Q: The target is a Clostridium tetratricopeptide repeat protein, or one domain of it: MLYKFSVTAKVLLEKTLNKSNINHLDDDIIFLLASSYEANGSKTKATENYDKYILNYNEGSYIQEAYYRAALLYKDININKGKEYANKIIINYPNSIYNNNYVKEIMKL

The starting binder is a nanobody: EVQLVESGGGLVQAGGSLRLSCVASGITISNRLMAWYRQPPGNERDWVATILRRHTLYADSVKGRFTVSRDNAKNTLYLQMNSLEPEDTATYYCWDLFIDIWGQGTLVTVSS

Co-folded model of the target and the binder:
């Protein structure tokens, strides 16, 4: 579930963008940027930033969450990417709470 | 079962301080993306602060007065609230982005 309060999600996105413009981007900020775009309904920018996180920080603290959220977003955008990320969860993180029915259903599409 | 339980609210005079606690069970909160929200009487929930592994962010209305932190050994998220104003009166909730759960809330009342 994304942020429940759309006004709050917009404020969070603005703060995240300001931090990325002031400081060099790190993995935490790229993830926050991706999740903030997702919360604001900007699916394309969300997936672009989840892809950046996954490409550059595949052992980062939020990697499981990035795979999961990106897989769900890509389900309706680019199913091959969605399957790729869902498979990363199934193979690399079989005991994760993210290895759930949503991820398994993506693999059947 | 994963739970978040807020505590530490109460009645305080303007200018005073309080520290709120959010004790998590069923998950380990270290490094997780978590937030504090507040709901003033008769209003919608407003974002207060967010904590990541290496960063914190604050709403403009609380910046410089509130500090979010966590104690991994106690699996607890904190909100230190200083220089409280009557406008800070609200029920405060902690929230975890990854599992999308909320605590029950703790009421803070700031008297003028």
């Amino acid at each position: 579930m994304l942020y429940k309060f759309s006004v709050t999600a917009k404020v969070l996105l603005e703060k995240t963008l300001n931090k990325s413009n002031i400081n060099h981007l790190d993995d935490d900020i790229i993830f926050l940027l991706a999740s903030s775009y997702e919360a604001n309904g900007s699916k394309t920018k969300a997936t672009e930033n989840y892809d950046k996180y996954i490409l550059n920080y595949n052992e980062g603290s939020y990697i499981q969450e990035a795979y999961y959220r990106a897989a769900l977003l890509y389900k309706d955008i680019n199913i091959n990417k969605g399957k790729e990320y869902a498979n990363k969860i199934i193979i690399n993180y079989p005991n994760s709470i993210y290895n759930n029915n949503y991820v398994k259903e993506i693999m059947k599409l | 079962e994963v739970q978040l339980v807020e505590s530490g609210g109460g009645l305080v005079q303007a200018g005073g301080s309080l520290r709120l606690s959010c004790v998590a069970s069923g998950i380990t909160i270290s490094n997780r993306l978590m937030a504090w929200y507040r709901q003033p009487p008769g209003n919608e929930r407003d974002w207060v602060a967010t904590i990541l592994r290496r960063h914190t962010l604050y709403a403009d209305s609380v910046k410089g007065r509130f500090t979010v932190s966590r104690d991994n050994a106690k699996n607890t998220l904190y909100l230190q609230m200083n220089s409280l104003e009557p406008e800070d009166t609200a029920t405060y909730y902690c929230w975890d982005l990854f599992i999308d759960i909320w605590g029950q809330g703790t009421l803070v009342t700031v008297s003028s």

Where does it sit?

A: On a mostly helical surface, including the target's acidic D26, D27 and D28, hydrophobic F31 and L32, and a loop carrying S61 and Y62. All structures and outcomes here are computed, not measured. Numbering is sequential, with no antibody scheme, and every replacement is in the binder.

Q: The start is the current lead. Its N31 makes a backbone hydrogen bond to target Y62, and R54 forms salt bridges with target D26, D27 and D28. Say whether N31F with R54D is predicted to hurt or help binding.

A: It hurts badly, leaving no reliable pose. Aspartate would probably be repelled by that acidic patch, though N31F may contribute.

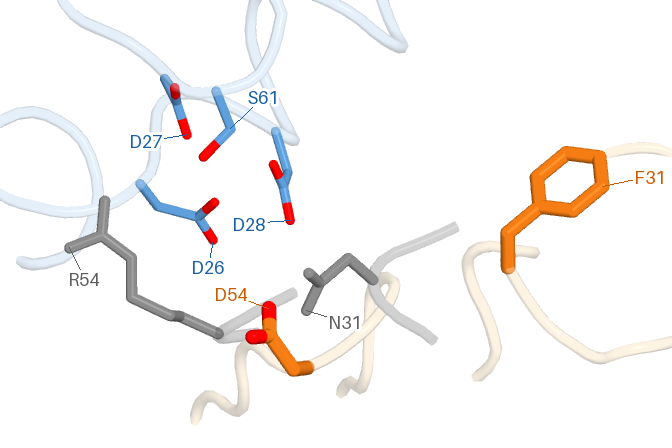
R54D and N31F near target D26, D27, D28 and S61, with old side chains gray, new ones orange and target residues blue. In every panel, a dashed line is a polar contact in that particular model; the text goes by what most predictions agree on, which may be fewer bonds.

Q: Besides N31's bond, binder L52 rests against target D28, L32 and Y62, and Y58 grazes target K15. Does N31D with L52D and Y58S compromise predicted recognition?

A: Yes, severely, and the docking becomes uncertain. A negative charge beside target D28 is a plausible cause, but the replacements are not separated.

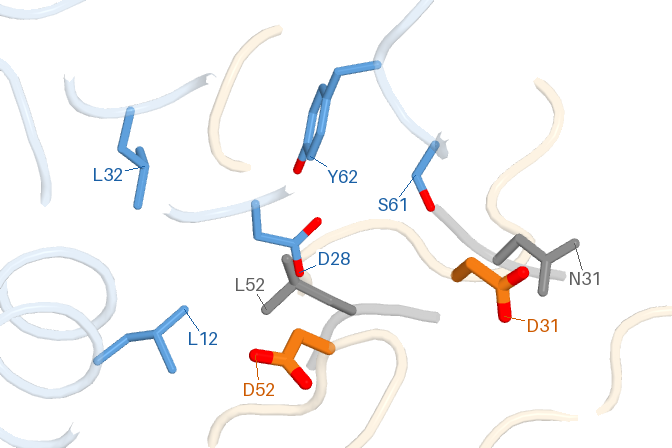
L52D and N31D near target D28, L32 and Y62.

Q: Binder L33 lies against target F31, and N31 bonds to target Y62. Does the N31V, L33E mutant enhance predicted binding?

A: No, it greatly reduces it, with no dependable placement. Glutamate likely suits an aromatic neighbor poorly, although valine could share the blame.

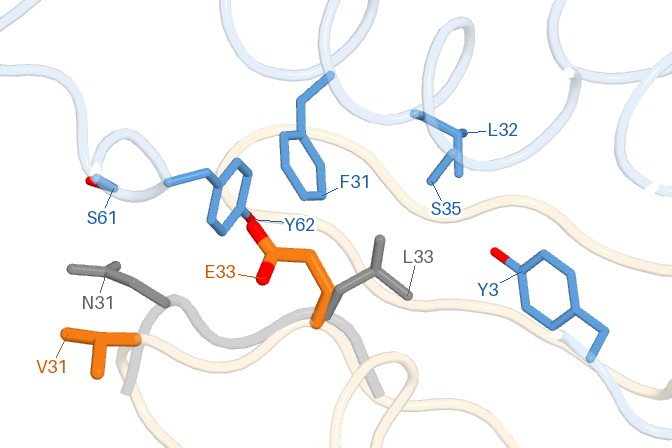
L33E and N31V, overlaid on the earlier pose, near target F31, L32 and Y62.

Q: In CDR3, L97's backbone bonds to target R69, and D100 touches target M1. Do L97F and D100Y hurt or help in the prediction?

A: Neither, so the current lead stays. The binder shifts: F97 meets target L32 and S35, and Y100 hydrogen-bonds to target S35, E38 and A39. Lost framework contacts with target T8, V11 and K15 may cancel those gains.

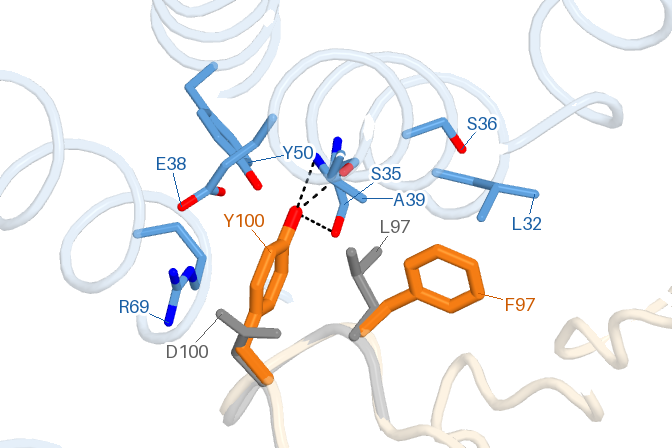
D100Y and L97F near target L32, S35, E38 and R69, with the old binder overlaid on the new pose.

Q: Binder L33 touches target F31, H55 bonds to target D26 amid K19, D28 and I29, and W95 has no steady partner. Is L33A with H55M and W95F expected to compromise recognition?

A: Yes, recognition suffers. In a shifted pose, A33 and F95 only brush the target. M55 keeps target D28 and I29 but loses the D26 bond, and binder R54 loses its bridge to D28. A looser hold on the acidic patch may be responsible.

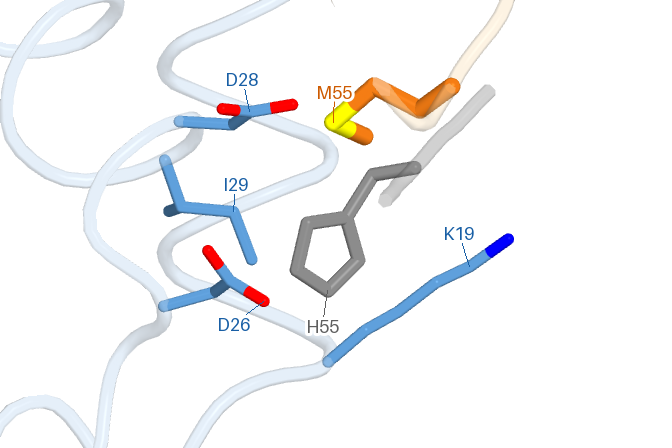
H55M near target K19, D26, D28 and I29.

Q: Binder L57 lies against target K15 and L32, while L97's backbone bonds to target R69. Does the L57Q, L97I mutant enhance modelled binding?

A: No, binding drops sharply and no convincing pose emerges. Glutamine may weaken a hydrophobic contact, or branched isoleucine may strain CDR3.

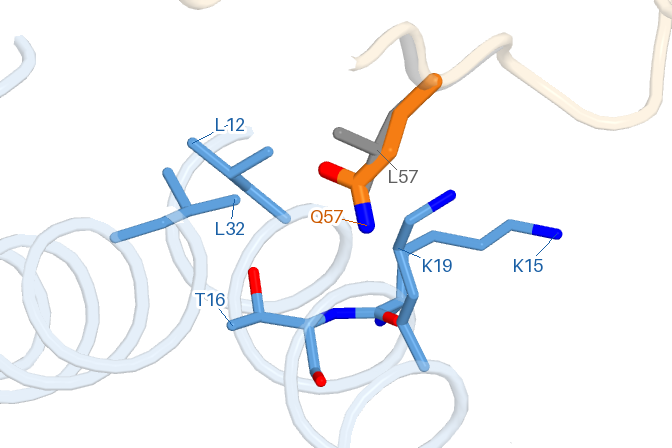
L57Q, overlaid on the earlier pose, near target L12, K15 and L32.

Q: Take the same L97, along with R54, which bridges the target's aspartates. Say whether R54K with L97F should hurt or help.

A: It is predicted to hurt greatly, leaving the pose unresolved. L97F was tolerated alongside D100Y, so suspicion falls on lysine, which keeps the charge but lacks arginine's broad hydrogen-bonding group.

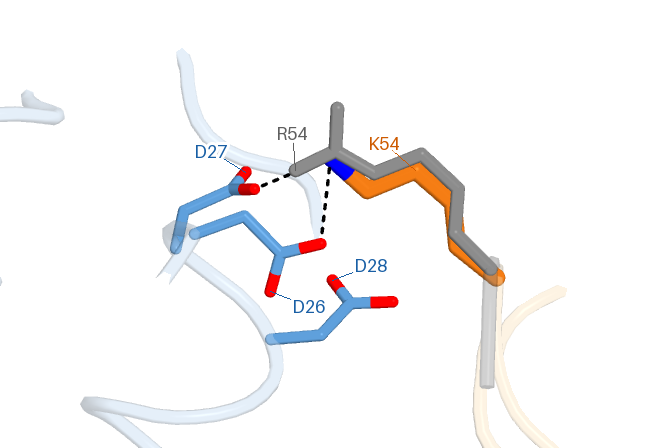
R54K near target D26, D27 and D28.

Q: Binder L57 contacts target K15 and L32, and D100 contacts target M1. Does L57Y with D100Y compromise predicted recognition?

A: Yes, it is compromised. Y57 adds target L12, and Y100 reaches target S35 and R69. But the binder shifts and its H55 loses contact with target K19 and D26, which perhaps outweighs the additions.

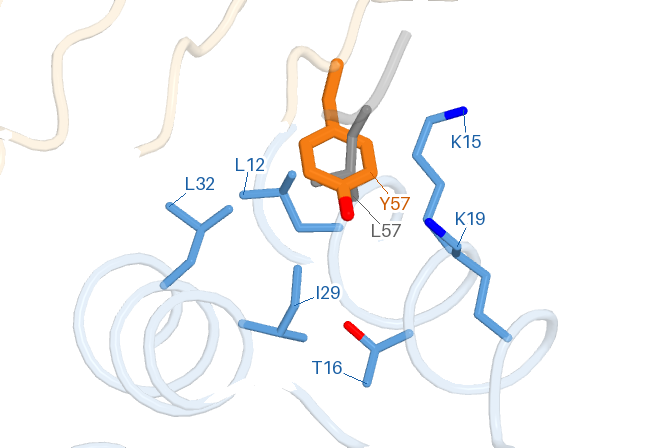
L57Y near target L12, K15 and L32.

Q: Binder R54 pairs with the acidic patch, and I99 skims target I97. Does the R54N, I99G mutant enhance predicted binding?

A: No, it reduces it drastically, with no trustworthy pose. Neutral asparagine cannot form salt bridges, a likely cost, though glycine may also loosen CDR3.

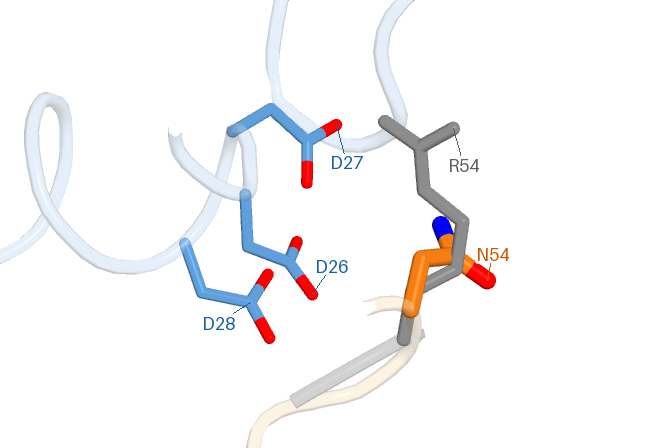
R54N near target D26, D27 and D28.

Q: Binder L52 sits among target D28, L32 and Y62. Is L52F alone predicted to hurt or help?

A: It hurts heavily, and the binder finds no clear placement. The ring is probably too large for this space.

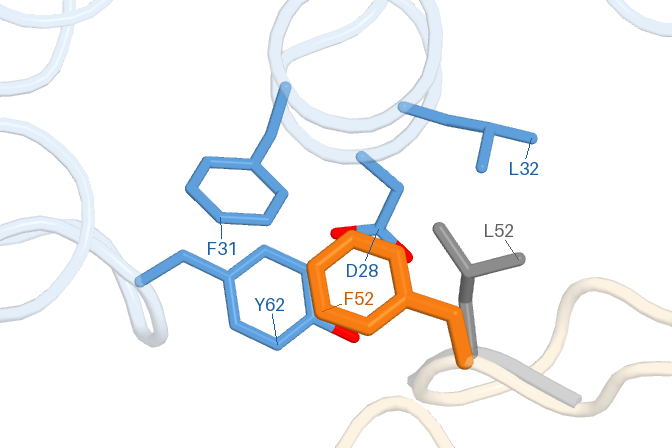
L52F, overlaid on the earlier pose, near target D28, F31, L32 and Y62.

Q: Along with that L52, take N31 and L97, whose backbone bonds go to target Y62 and R69 respectively. Does N31S with L52T and L97Q compromise modelled recognition?

A: No, recognition improves, and this mutant becomes the current lead. S31 keeps the Y62 bond, T52 hydrogen-bonds to target D28, and Q97 to target S35. The pose shifts, giving up some framework contacts while binder R32 bonds to target Y98. A small hydroxyl-bearing residue plausibly suits D28, but the credit cannot be divided.

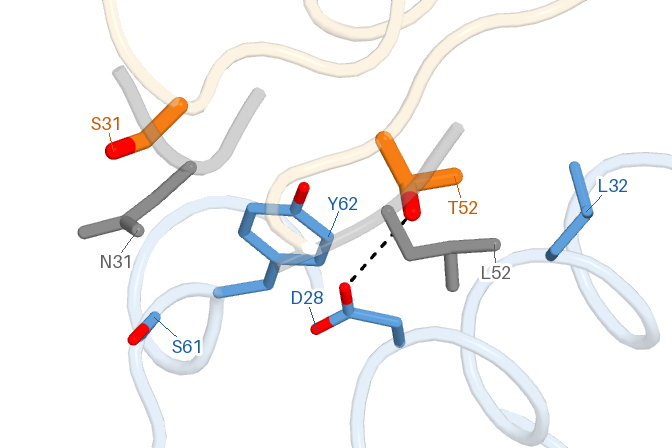
L52T and N31S near target D28, L32, S61 and Y62.

Q: Now binder S31 bonds to target Y62, L33 touches target F31 and L32, and T50 touches L32 too. Does the S31T, L33E, T50Y mutant enhance predicted binding?

A: No, it is far weaker, with no reliable docking. Glutamate again faces a hydrophobic surface, and tyrosine may crowd it.

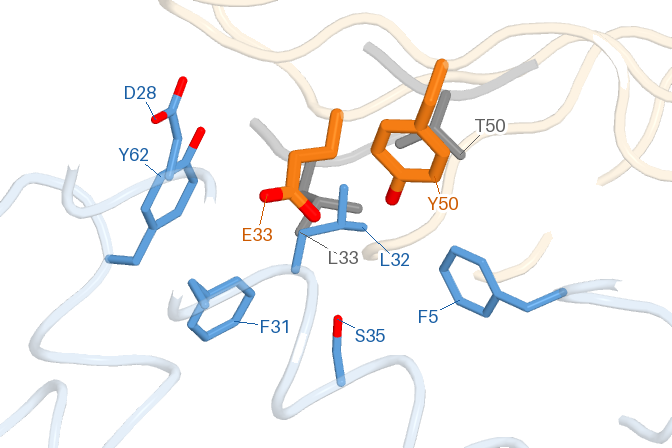
L33E and T50Y near target F31, L32 and Y62.

Q: Binder Q97 hydrogen-bonds to target S35. Say whether Q97G hurts or helps predicted binding.

A: It helps, and joins the current lead. G97 only grazes target S35 and R69, while binder R53 gains contact with target Y62 and W95 loses target F5. These contacts hardly explain the gain; glycine may let CDR3 settle more comfortably.

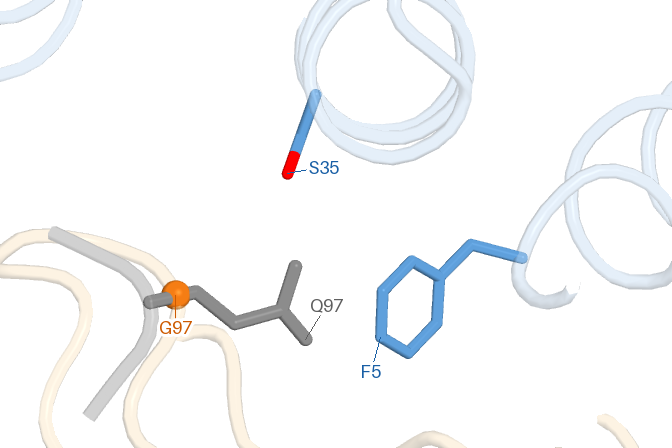
Q97G near target F5 and S35.

Q: Binder R53 bridges target D27 and D28, bonds to S61, and makes backbone bonds to D28 and Y62. Binder L57 touches target L12 and L32. Does R53G with L57F compromise predicted recognition?

A: Yes, severely. G53 keeps only the backbone bonds, while F57 spreads onto target K15, K19 and I29. The extra hydrophobic contact apparently cannot replace arginine's interactions, or the ring itself is a burden.

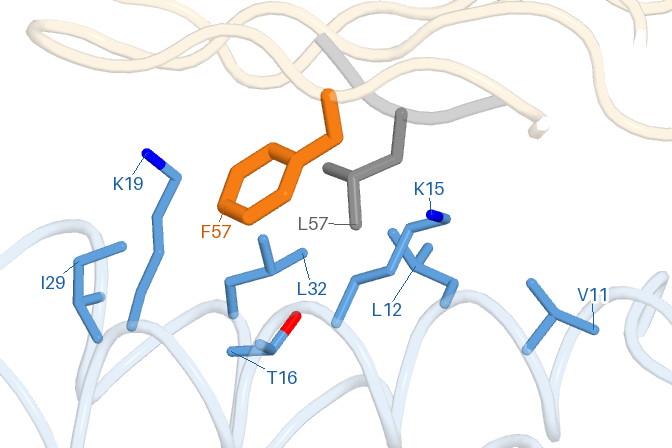
L57F near target L12, K15, K19, I29 and L32.

Q: Binder F98 lies against target F31, Y62 and E65, with a backbone bond to R69, and I99 touches target Y98. Does the F98A, I99L mutant enhance modelled binding?

A: Yes, it enhances binding and becomes the current lead. A98 keeps the R69 bond and touches target E65 and Y98, and L99 stays on Y98. Binder R32 gains a salt bridge to target E65, possibly because removing the ring makes room, though neither replacement appears alone.

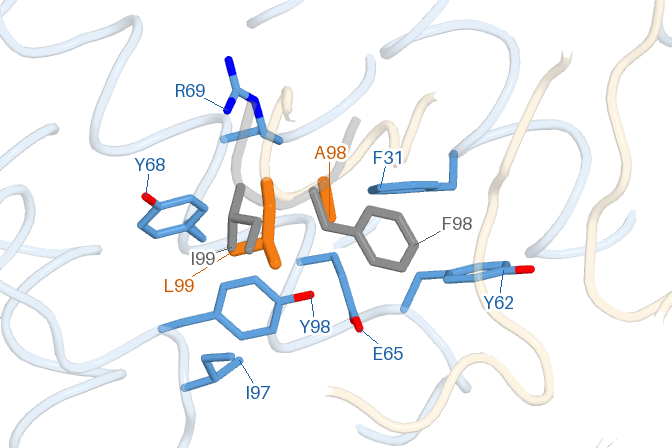
F98A and I99L near target F31, Y62, E65, R69 and Y98.

Q: Binder T50 brushes target L12 and L32, and T52 bonds to target D28. Is T50S with T52R expected to hurt or help?

A: It hurts greatly, with no credible pose. Despite its complementary charge, arginine probably overfills position 52, as phenylalanine seemed to. The part played by T50S is unclear.

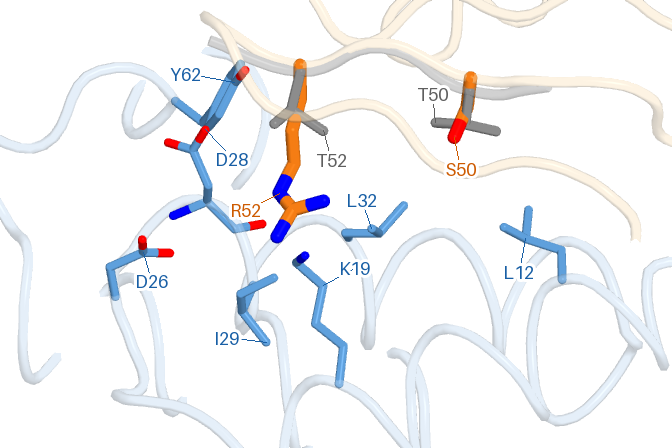
T52R and T50S, overlaid on the earlier pose, near target D28, L32 and Y62.

Q: Binder R53 bonds to target S61 and, through backbone, to D28 and Y62, while Y58 grazes target K15. Does R53W with Y58W compromise predicted recognition?

A: Yes, severely, and the placement becomes doubtful. Tryptophan may fit poorly against the target's S61 loop, though Y58W could also matter.

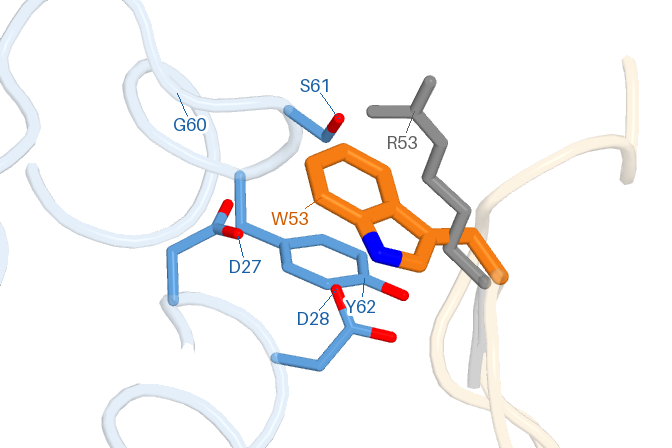
R53W, overlaid on the earlier pose, near target D27, D28, S61 and Y62.

Q: Which design is best overall?

A: The one carrying N31S, L52T, L97G, F98A and I99L. Its predicted binding is far better than the start's, with a confidently modelled interface: EVQLVESGGGLVQAGGSLRLSCVASGITISSRLMAWYRQPPGNERDWVATITRRHTLYADSVKGRFTVSRDNAKNTLYLQMNSLEPEDTATYYCWDGALDIWGQGTLVTVSS

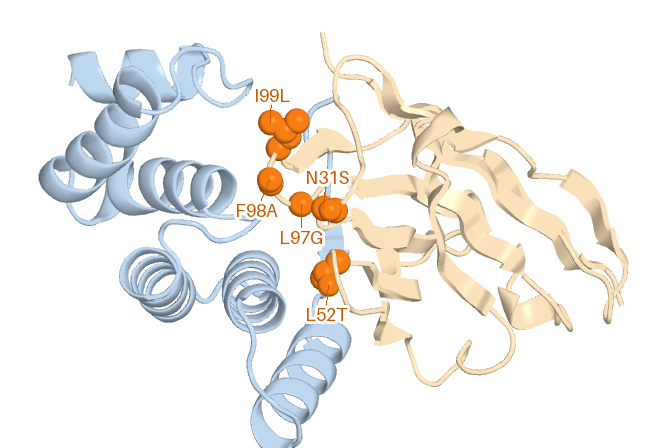
The final complex, with the target pale blue, the binder pale orange and side chains that differ from the start as orange spheres.

Q: What does this target want from a binder?

A: The predictions favor a CDR2 matched to the target's D26 to D28 patch: arginine at 54 for salt bridges, histidine at 55 and small threonine at 52 for hydrogen bonds, and arginine at 53 against target S61. Binder leucines 33 and 57 cover the hydrophobic surface around target L32, while framework W47 and D60 engage target K15.

They also favor serine at binder 31 and small residues at 97 and 98, with binder R32 reaching target E65 and binder L99 on target Y98. They disfavor bulk at 52 and, less certainly because the replacements came in combination, losing either CDR2 arginine, rings at 57, and acidic side chains at 33, 52 or 54.